Researcher: The target is a BrnT family toxin from Marispirochaeta: MEIIWDSKKNRANLKKHGISFEEASDLFKAPNGLILELYDFEHSIEEDRIISIGPILRGTIVVVSVERDDGNTISIISARFATKKEQTLYSEEIARISHE

The starting binder is a nanobody, numbered sequentially rather than by an antibody scheme: QVQLVESGGGLVQAGGSLRLSCAASERTLRGYSMGWFRQAPGKEREFVAAIGRSGGSTDYADSVKGRFTISRDNNKNTISLQMNSLKPEDTAVYYCAATRLRAELRDSQSYLHWGQGTQVTVSS

Predicted starting complex, target first:
């Protein structure tokens, strides 16, 4: 799995949201991390845009990415910390697994 | 919540074919990874086939490779399982399942939404 990004977008994201794409990439590197993936229907015109929600060390984040090669290449577009509602959504979805 | 409904099951003679369909009501399956599982009486549910959210990545249990084909049609909001060269050992209730988690698709615990199942019976 390869994780890539545009360096100009990374610097802008750090300034705007207080999180670098290097730190955000930890979301995809955790071997046992559970990631909730949402398909961005309105922006997936020429390529699939995915909204990923899950944990890193500093908290729960939301990453927008483009996925290629069935997830073998992930290009990060933006990253931010999840809102309270998004954290609740994530926790509720993950709780469903524990009842299997 | 995604409500999944399987159809296409039935009784067929050995060597025959069936096509199972799985549809979601009121919510698109686009963006979901999908799987088919089956369970015979007195046995544990087992993996049959999976298809990734883009449709390019497919996986099959060894026992069905070359005989079964999973596909998806995002326009019709369905996935299908074409089952050829059916054997009595394929007799089971077949379940469609869906997940938005980035997880191992052979593992039934990866799937958050399940259909009610459709019976497939293969006679000798």
């Amino acid at each position: 799995m390869e994780i890539i990004w545009d360096s100009k977008k990374n610097r802008a994201n750090l300034k705007k949201h207080g999180i670098s794409f290097e730190e955000a990439s930890d979301l995809f590197k955790a071997p046992n991390g559970l990631i909730l993936e949402l398909y961005d229907f309105e922006h997936s015109i020429e390529e699939d845009r995915i909204i990923s929600i899950g944990p890193i060390l500093r908290g729960t984040i939301v990453v927008v990415s483009v996925e290629r090669d069935d997830g073998n290449t992930i290009s990060i577009i933006s990253a931010r910390f999840a809102t309270k509602k998004e954290q609740t959504l994530y926790s509720e979805e993950i709780a469903r697994i524990s009842h299997e | 919540q995604v409500q999944l409904v399987e159809s296409g099951g039935g009784l067929v003679q050995a060597g025959g074919s069936l096509r199972l369909s799985c549809a979601a009501s009121e919510r698109t399956l686009r963006g979901y990874s999908m799987g088919w599982f089956r369970q015979a009486p007195g046995k544990e549910r087992e993996f049959v086939a999976a298809i990734g959210r883009s449709g390019g990545s497919t996986d099959y249990a060894d026992s069905v490779k070359g005989r079964f084909t999973i596909s998806r049609d995002n326009n019709k909001n369905t996935i299908s399982l074409q089952m050829n060269s059916l054997k009595p050992e394929d007799t089971a209730v077949y379940y469609c399942a869906a997940t938005r988690l980035r997880a191992e698709l052979r593992d039934s615990q990866s799937y958050l939404h399940w259909g009610q199942g459709t019976q497939v019976t293969v006679s000798s």

Which surface of the target are we considering?

Modeller: It includes strand residues L36 to Y39, I50 and E67, loop residues such as L34, I35, F41, D48, D70 and I97, and a helix bearing E93, I94 and R96. All structures and outcomes here are computed predictions, untested by experiment.

Researcher: The starting nanobody has no reliable placement, so G31 in its CDR1 has no assignable contacts. Does binding get worse or better with G31M?

Modeller: Worse, the prediction says. This mutant cannot be placed reliably either, so no contact explains the result. The starting design remains the template for further edits.

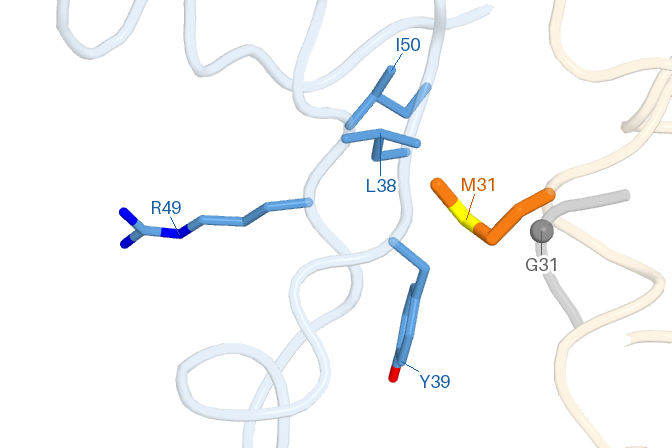
G31M near target L38, Y39, R49 and I50, with the old side chain gray, the new one orange and target residues blue. Only one of the repeated predictions is pictured each time, with dashes for its possible hydrogen bonds; the text goes by what most predictions agree on, which may be fewer bonds.

Researcher: If the binder carried E104A+S110A, at CDR3 positions whose contacts are equally uncertain, would binding get stronger?

Modeller: Yes, it is predicted to strengthen, and this mutant becomes the template. There is now a credible pose, with binder A110 against target I97 and binder A104 grazing target L34 and I97. Alanines may suit this hydrophobic patch better than polar side chains, though neither edit can be credited alone.

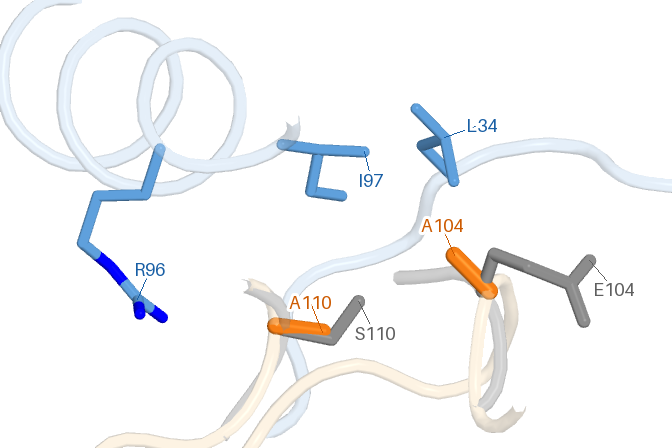
S110A and E104A beside target L34, R96 and I97, with the old binder laid onto the new pose.

Researcher: Binder G31 now just brushes target E37 and Y39. With G31A, would the complex be more or less stable?

Modeller: More stable, as modelled, so the edit is kept. A31 rests against target Y39 and F41. A methyl group probably fills a small space by these rings, whereas methionine, on the earlier template, may have been too long.

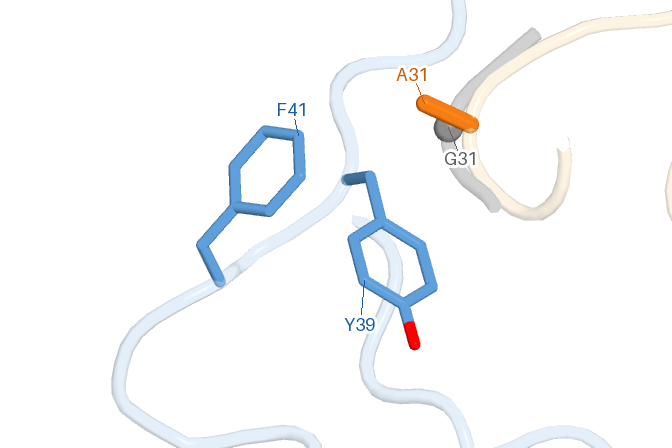
G31A with target Y39 and F41.

Researcher: In CDR3, A103 skims target G33, and Q109 skims target R96, I97 and S98. How is binding affected by A103G+Q109K?

Modeller: Very positively in the prediction, making this the template. G103 lightly touches target G33 and L34, K109 lies against target R96, and binder L101 gains contact with target E93. Glycine might let the loop settle, or lysine might pack better; this pair alone cannot say.

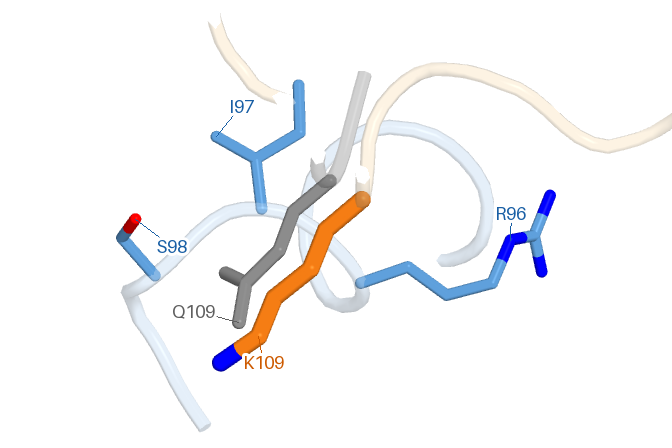
Q109K with target R96, I97 and S98.

Researcher: R106 in CDR3 makes no lasting target contact. After R106G, does binding go down?

Modeller: No, it is expected to stay level. Glycine makes no lasting contact either, which likely explains the indifference. The template keeps R106.

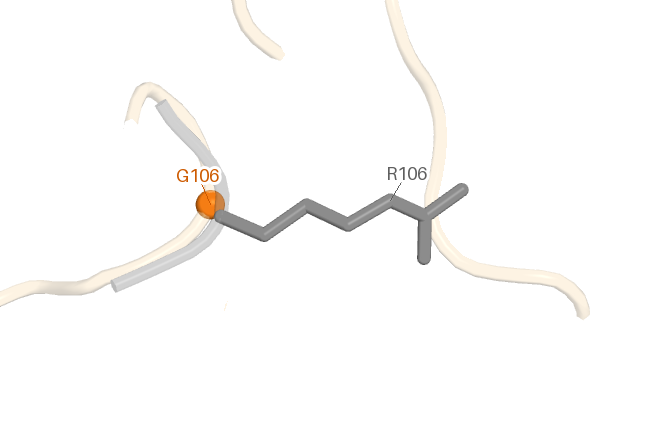
R106G, with no target residue close enough to draw.

Researcher: In CDR3, L101 sits against target L36, E93 and I97, and L112 against target R96. Would L101M+L112I tighten or loosen the grip?

Modeller: Neither, by prediction, so the template stands. M101 additionally reaches target L34, I35 and I94, while I112 stays on R96. Leucine apparently covers this patch well enough, and touching more residues need not help.

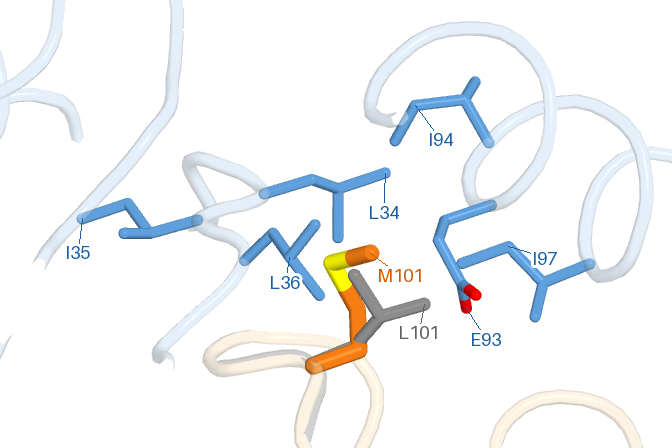
L101M among target L34, I35, L36, E93, I94 and I97.

Researcher: Binder K109 leans on target R96. Does binding get worse or better with the reversal K109Q?

Modeller: Most likely neither, as computed. Q109 returns to glancing contacts with target R96, I97 and S98. This mutant isolates A103G, suggesting that the glycine supplied most of the earlier large gain. The template retains both G103 and K109.

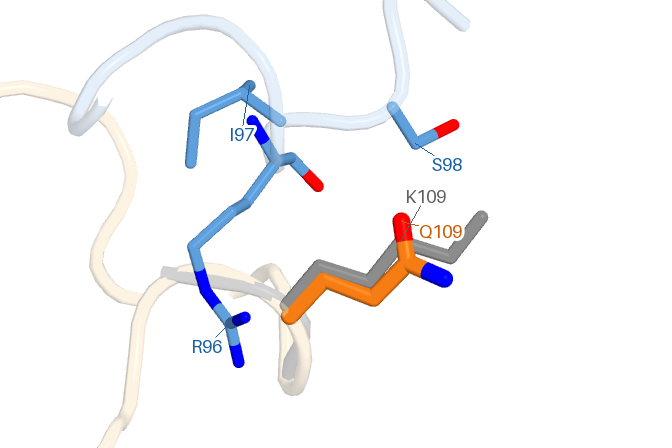
K109Q with target R96, I97 and S98.

Researcher: Binder A31 meets target Y39 and F41, and L101 meets target L36, E93 and I97. Would A31Y+L101F make binding stronger?

Modeller: No, predicted binding weakens greatly, and both edits are dropped. Y31 keeps both rings and hydrogen-bonds to Y39, while F101 adds target L34, I35 and I94. Binder G56 gains a backbone hydrogen bond with target D70, and binder R102 a salt bridge with target E67. However, binder R30 loses its packing with target Y39, and binder R100 with target L36 and L38. One or both bulky rings may displace the loops.

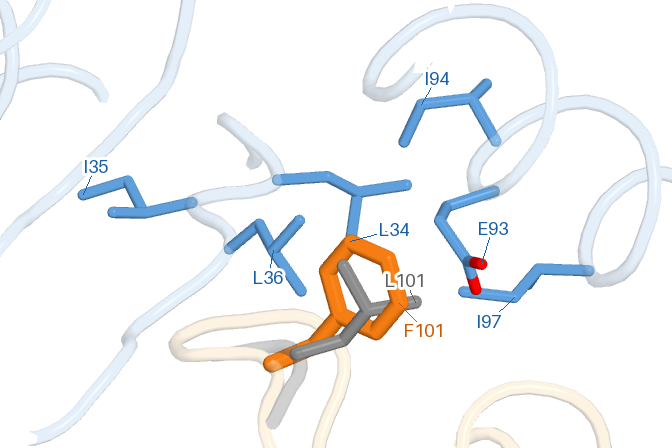
L101F among target L34, I35, L36, E93, I94 and I97.

Researcher: R30 in CDR1 lies against target Y39 and forms a salt bridge with target D48, while binder G103 grazes target G33 and L34. Would R30Y+G103L make the complex more or less stable?

Modeller: Far less stable in the model, so the template is unchanged. Y30 keeps Y39 but loses D48, and L103 only brushes target A30, P31 and G33. The lost charge pair could matter, as could bulk where even alanine seems unfavorable.

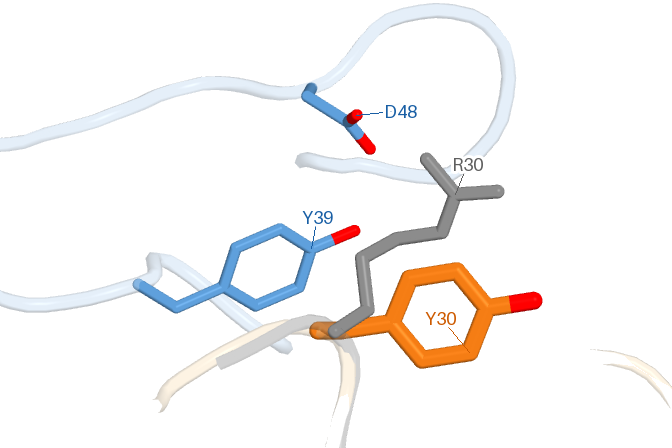
R30Y with target Y39 and D48.

Researcher: Starting from those same contacts, how is binding affected by R30P+G103K?

Modeller: Very negatively, as predicted, and neither edit is kept. P30 touches target Y39 without reaching D48, and K103 hydrogen-bonds to the backbone of target F28 and A30. Those bonds may not repay the loss of glycine's flexibility, although proline could also strain CDR1.

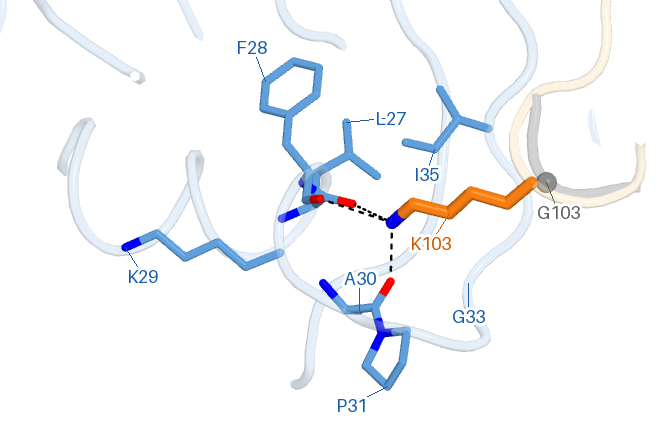
G103K near target L27, F28, K29, A30, P31, G33 and I35.

Researcher: L105 in CDR3 has no persistent partner on the target. Does binding drop after L105Y?

Modeller: No, computed binding stays level, and the template stands. Y105 finds no partner either, so the position probably contributes little. Binder L101 picks up target I94, without evident benefit.

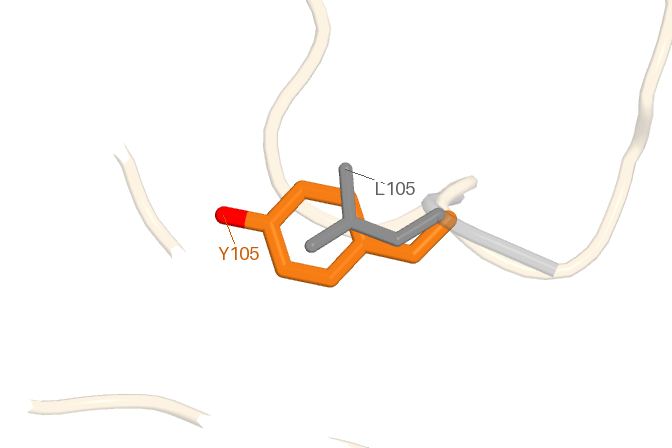
L105Y, with no target residue near enough to show.

Researcher: Binder A104 skims target L34 and I97, and L112 rests on target R96. Would A104R+L112F tighten or loosen the grip?

Modeller: Loosen it, the model predicts, so both are discarded. R104 lies against target L34, F112 stays on R96, and binder K109 gains a salt bridge with target E100. These contacts do not explain the decline.

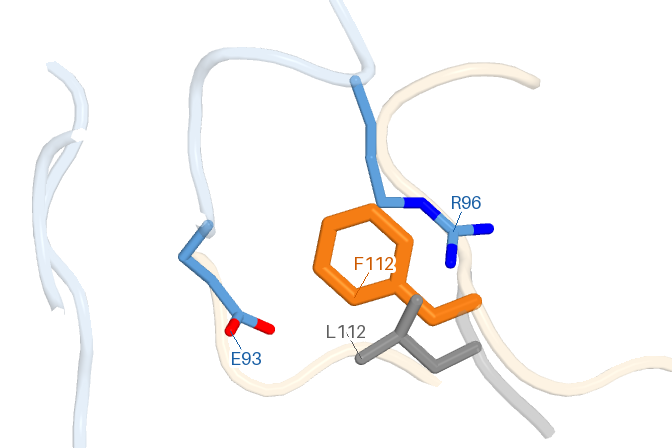
L112F with target E93 and R96.

Researcher: Binder R30 engages target Y39 and D48, and K109 touches target R96. Is binding worse or better with R30I+K109M?

Modeller: Most likely neither, by prediction, and the template stays. I30 contacts target Y39, F41 and D48 without a salt bridge. M109 makes a backbone hydrogen bond to R96, and binder G56 makes one with target D70. The D48 charge pair therefore seems replaceable, which casts more suspicion on position 103 in the mutants that changed both 30 and 103.

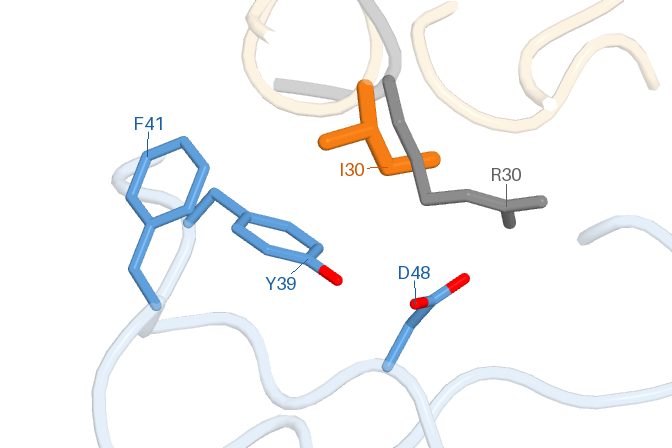
R30I with target Y39, F41 and D48.

Researcher: If binder L101, on target L36, E93 and I97, took the edit L101I, would binding get stronger?

Modeller: No, modelled binding stays about the same, and leucine remains. I101 contacts target I94 and I97. This patch seems to accept several medium-sized hydrophobic shapes.

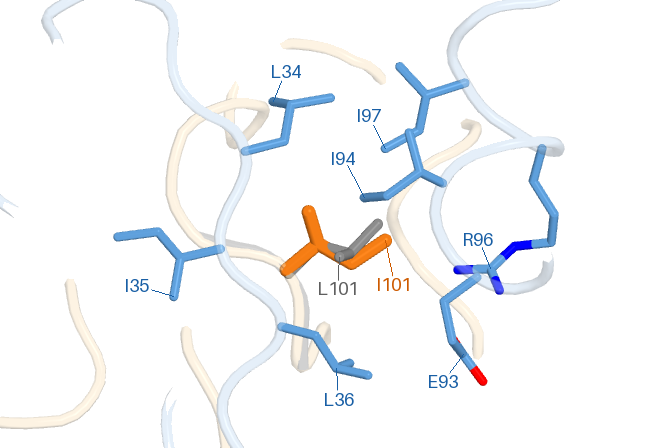
L101I among target L34, I35, L36, E93, I94, R96 and I97.

Researcher: R53 in CDR2 forms salt bridges with target E37 and E67 and touches I50, while binder G103 brushes target G33 and L34. Would the complex be more or less stable with R53D+G103I?

Modeller: Much less stable, as computed, so the template holds. The mutant has no dependable placement. Aspartate would plausibly repel the two glutamates, and isoleucine could restrict CDR3, but their effects cannot be separated.

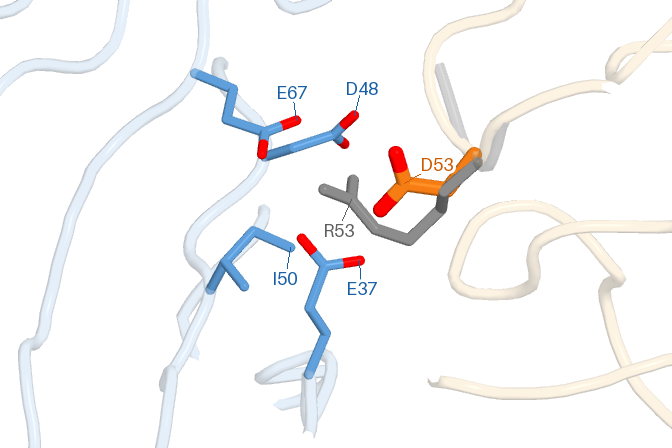
R53D laid onto the earlier design's pose, with target E37, D48, I50 and E67.

Researcher: With binder R53 bridging those glutamates and A104 grazing target L34 and I97, how is binding affected by R53W+A104W?

Modeller: Negatively, by a large predicted margin, and neither is adopted. W53 lies against target Y39, D48 and I50 with no salt bridges, and W104 against target L34. Binder A31 loses target Y39, and binder L101 loses target E93. Lost charge pairing and crowding may both contribute.

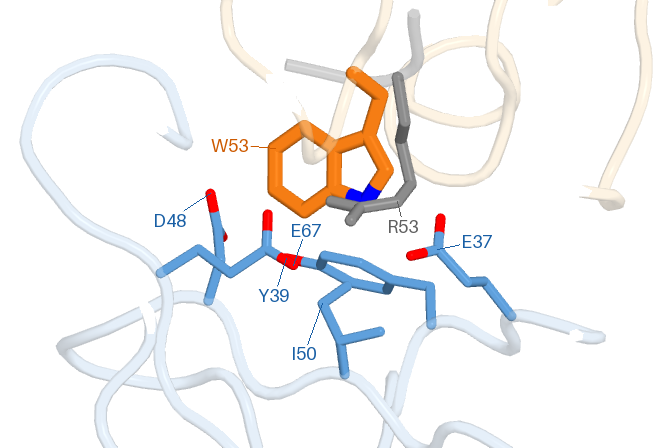
R53W with target E37, Y39, D48, I50 and E67.

Researcher: Binder R30 pairs with target D48, and R53 with target E37 and E67. Does binding go down after R30M+R53Q?

Modeller: Yes, it is predicted to fall, so the template keeps both arginines. M30 retains only target Y39, and Q53 only target I50. Binder S54 gains a hydrogen bond to E67 and binder L101 reaches target I94, but binder A31 loses Y39. Since R30 seemed replaceable, the missing charge at 53 is the likelier cause, though it is not isolated.

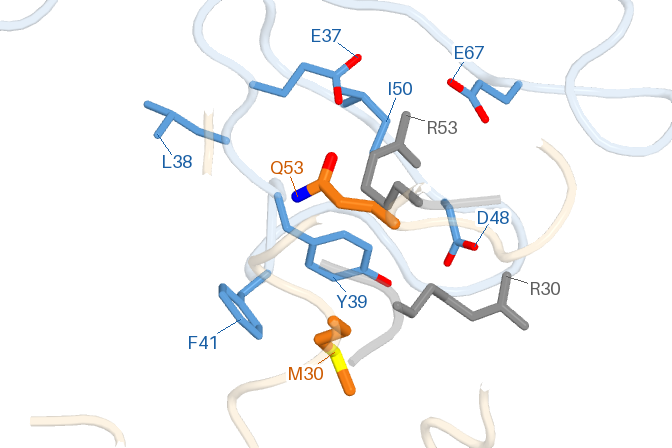
R53Q and R30M with target E37, L38, Y39, F41, D48, I50 and E67.

Researcher: R100 in CDR3 rests on target L36 and L38, bonds backbone to backbone with E37, and forms a salt bridge with E93. Would R53Y+R100Y, which also replaces the partner of target E37 and E67, tighten or loosen the grip?

Modeller: Loosen it greatly, in the prediction, and the template stands. Y53 touches target E37, I50 and E67, and Y100 preserves the packing and backbone bond. The salt bridges vanish at both positions, suggesting that covering these glutamates cannot replace complementing their charge.

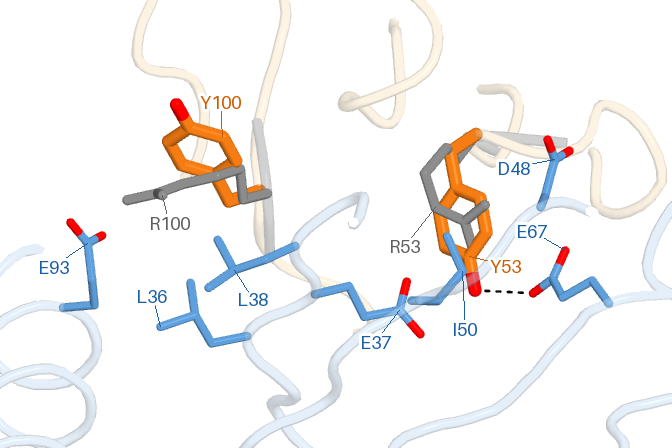
R100Y and R53Y with target L36, E37, L38, D48, I50, E67 and E93.

Researcher: R102 in CDR3 lies along target I35 and E37, with a backbone-to-backbone hydrogen bond to I35. Does binding get worse or better with R102E?

Modeller: Far worse, as modelled, so arginine stays. E102 keeps the backbone bond but puts a negative charge beside target E37, making repulsion the likely cause. A new contact between binder K109 and target E100 does not compensate.

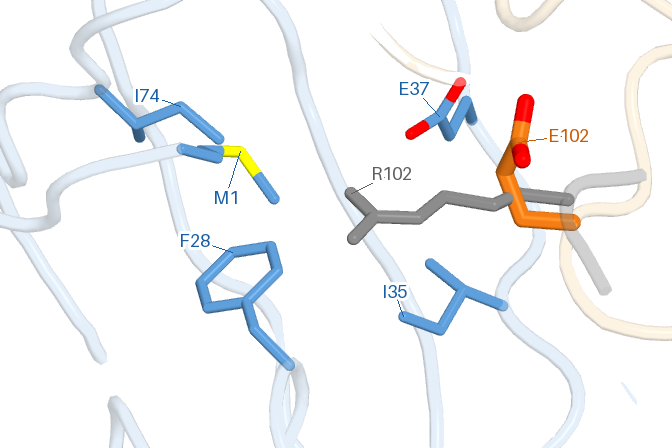
R102E with target M1, F28, I35, E37 and I74.

Researcher: Which design comes out best overall?

Modeller: The template carrying G31A+A103G+E104A+Q109K+S110A, which has a confidently modelled interface and is predicted to bind far better than the start: QVQLVESGGGLVQAGGSLRLSCAASERTLRAYSMGWFRQAPGKEREFVAAIGRSGGSTDYADSVKGRFTISRDNNKNTISLQMNSLKPEDTAVYYCAATRLRGALRDSKAYLHWGQGTQVTVSS

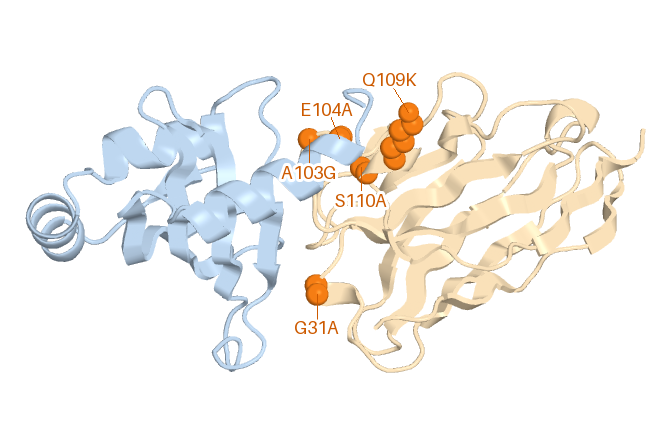
The whole final complex, target pale blue and binder pale orange, with side chains that differ from the start as orange spheres.

Researcher: What does this target want from a binder?

Modeller: The predictions favor positive charge facing its glutamates: binder R53 at target E37 and E67, R100 at target E93, and R102 beside target E37. The backbones of binder residues 100 and 102 also bond to target E37 and I35.

Around that core, they favor compact nonpolar residues: alanine at binder 31 against target Y39 and F41, alanines at binder 104 and 110 near target I97, and leucine or a similar side chain at binder 101. Glycine is preferred at binder 103, probably for backbone freedom or lack of bulk. Binder positions 105, 106 and 109 look tolerant.

They disfavor an acidic residue near target E37 and any side chain tried at binder 103. Judging from paired edits, they also disfavor neutralizing binder 53 and 100, or adding bulk at 31 and 104, even when new contacts appear.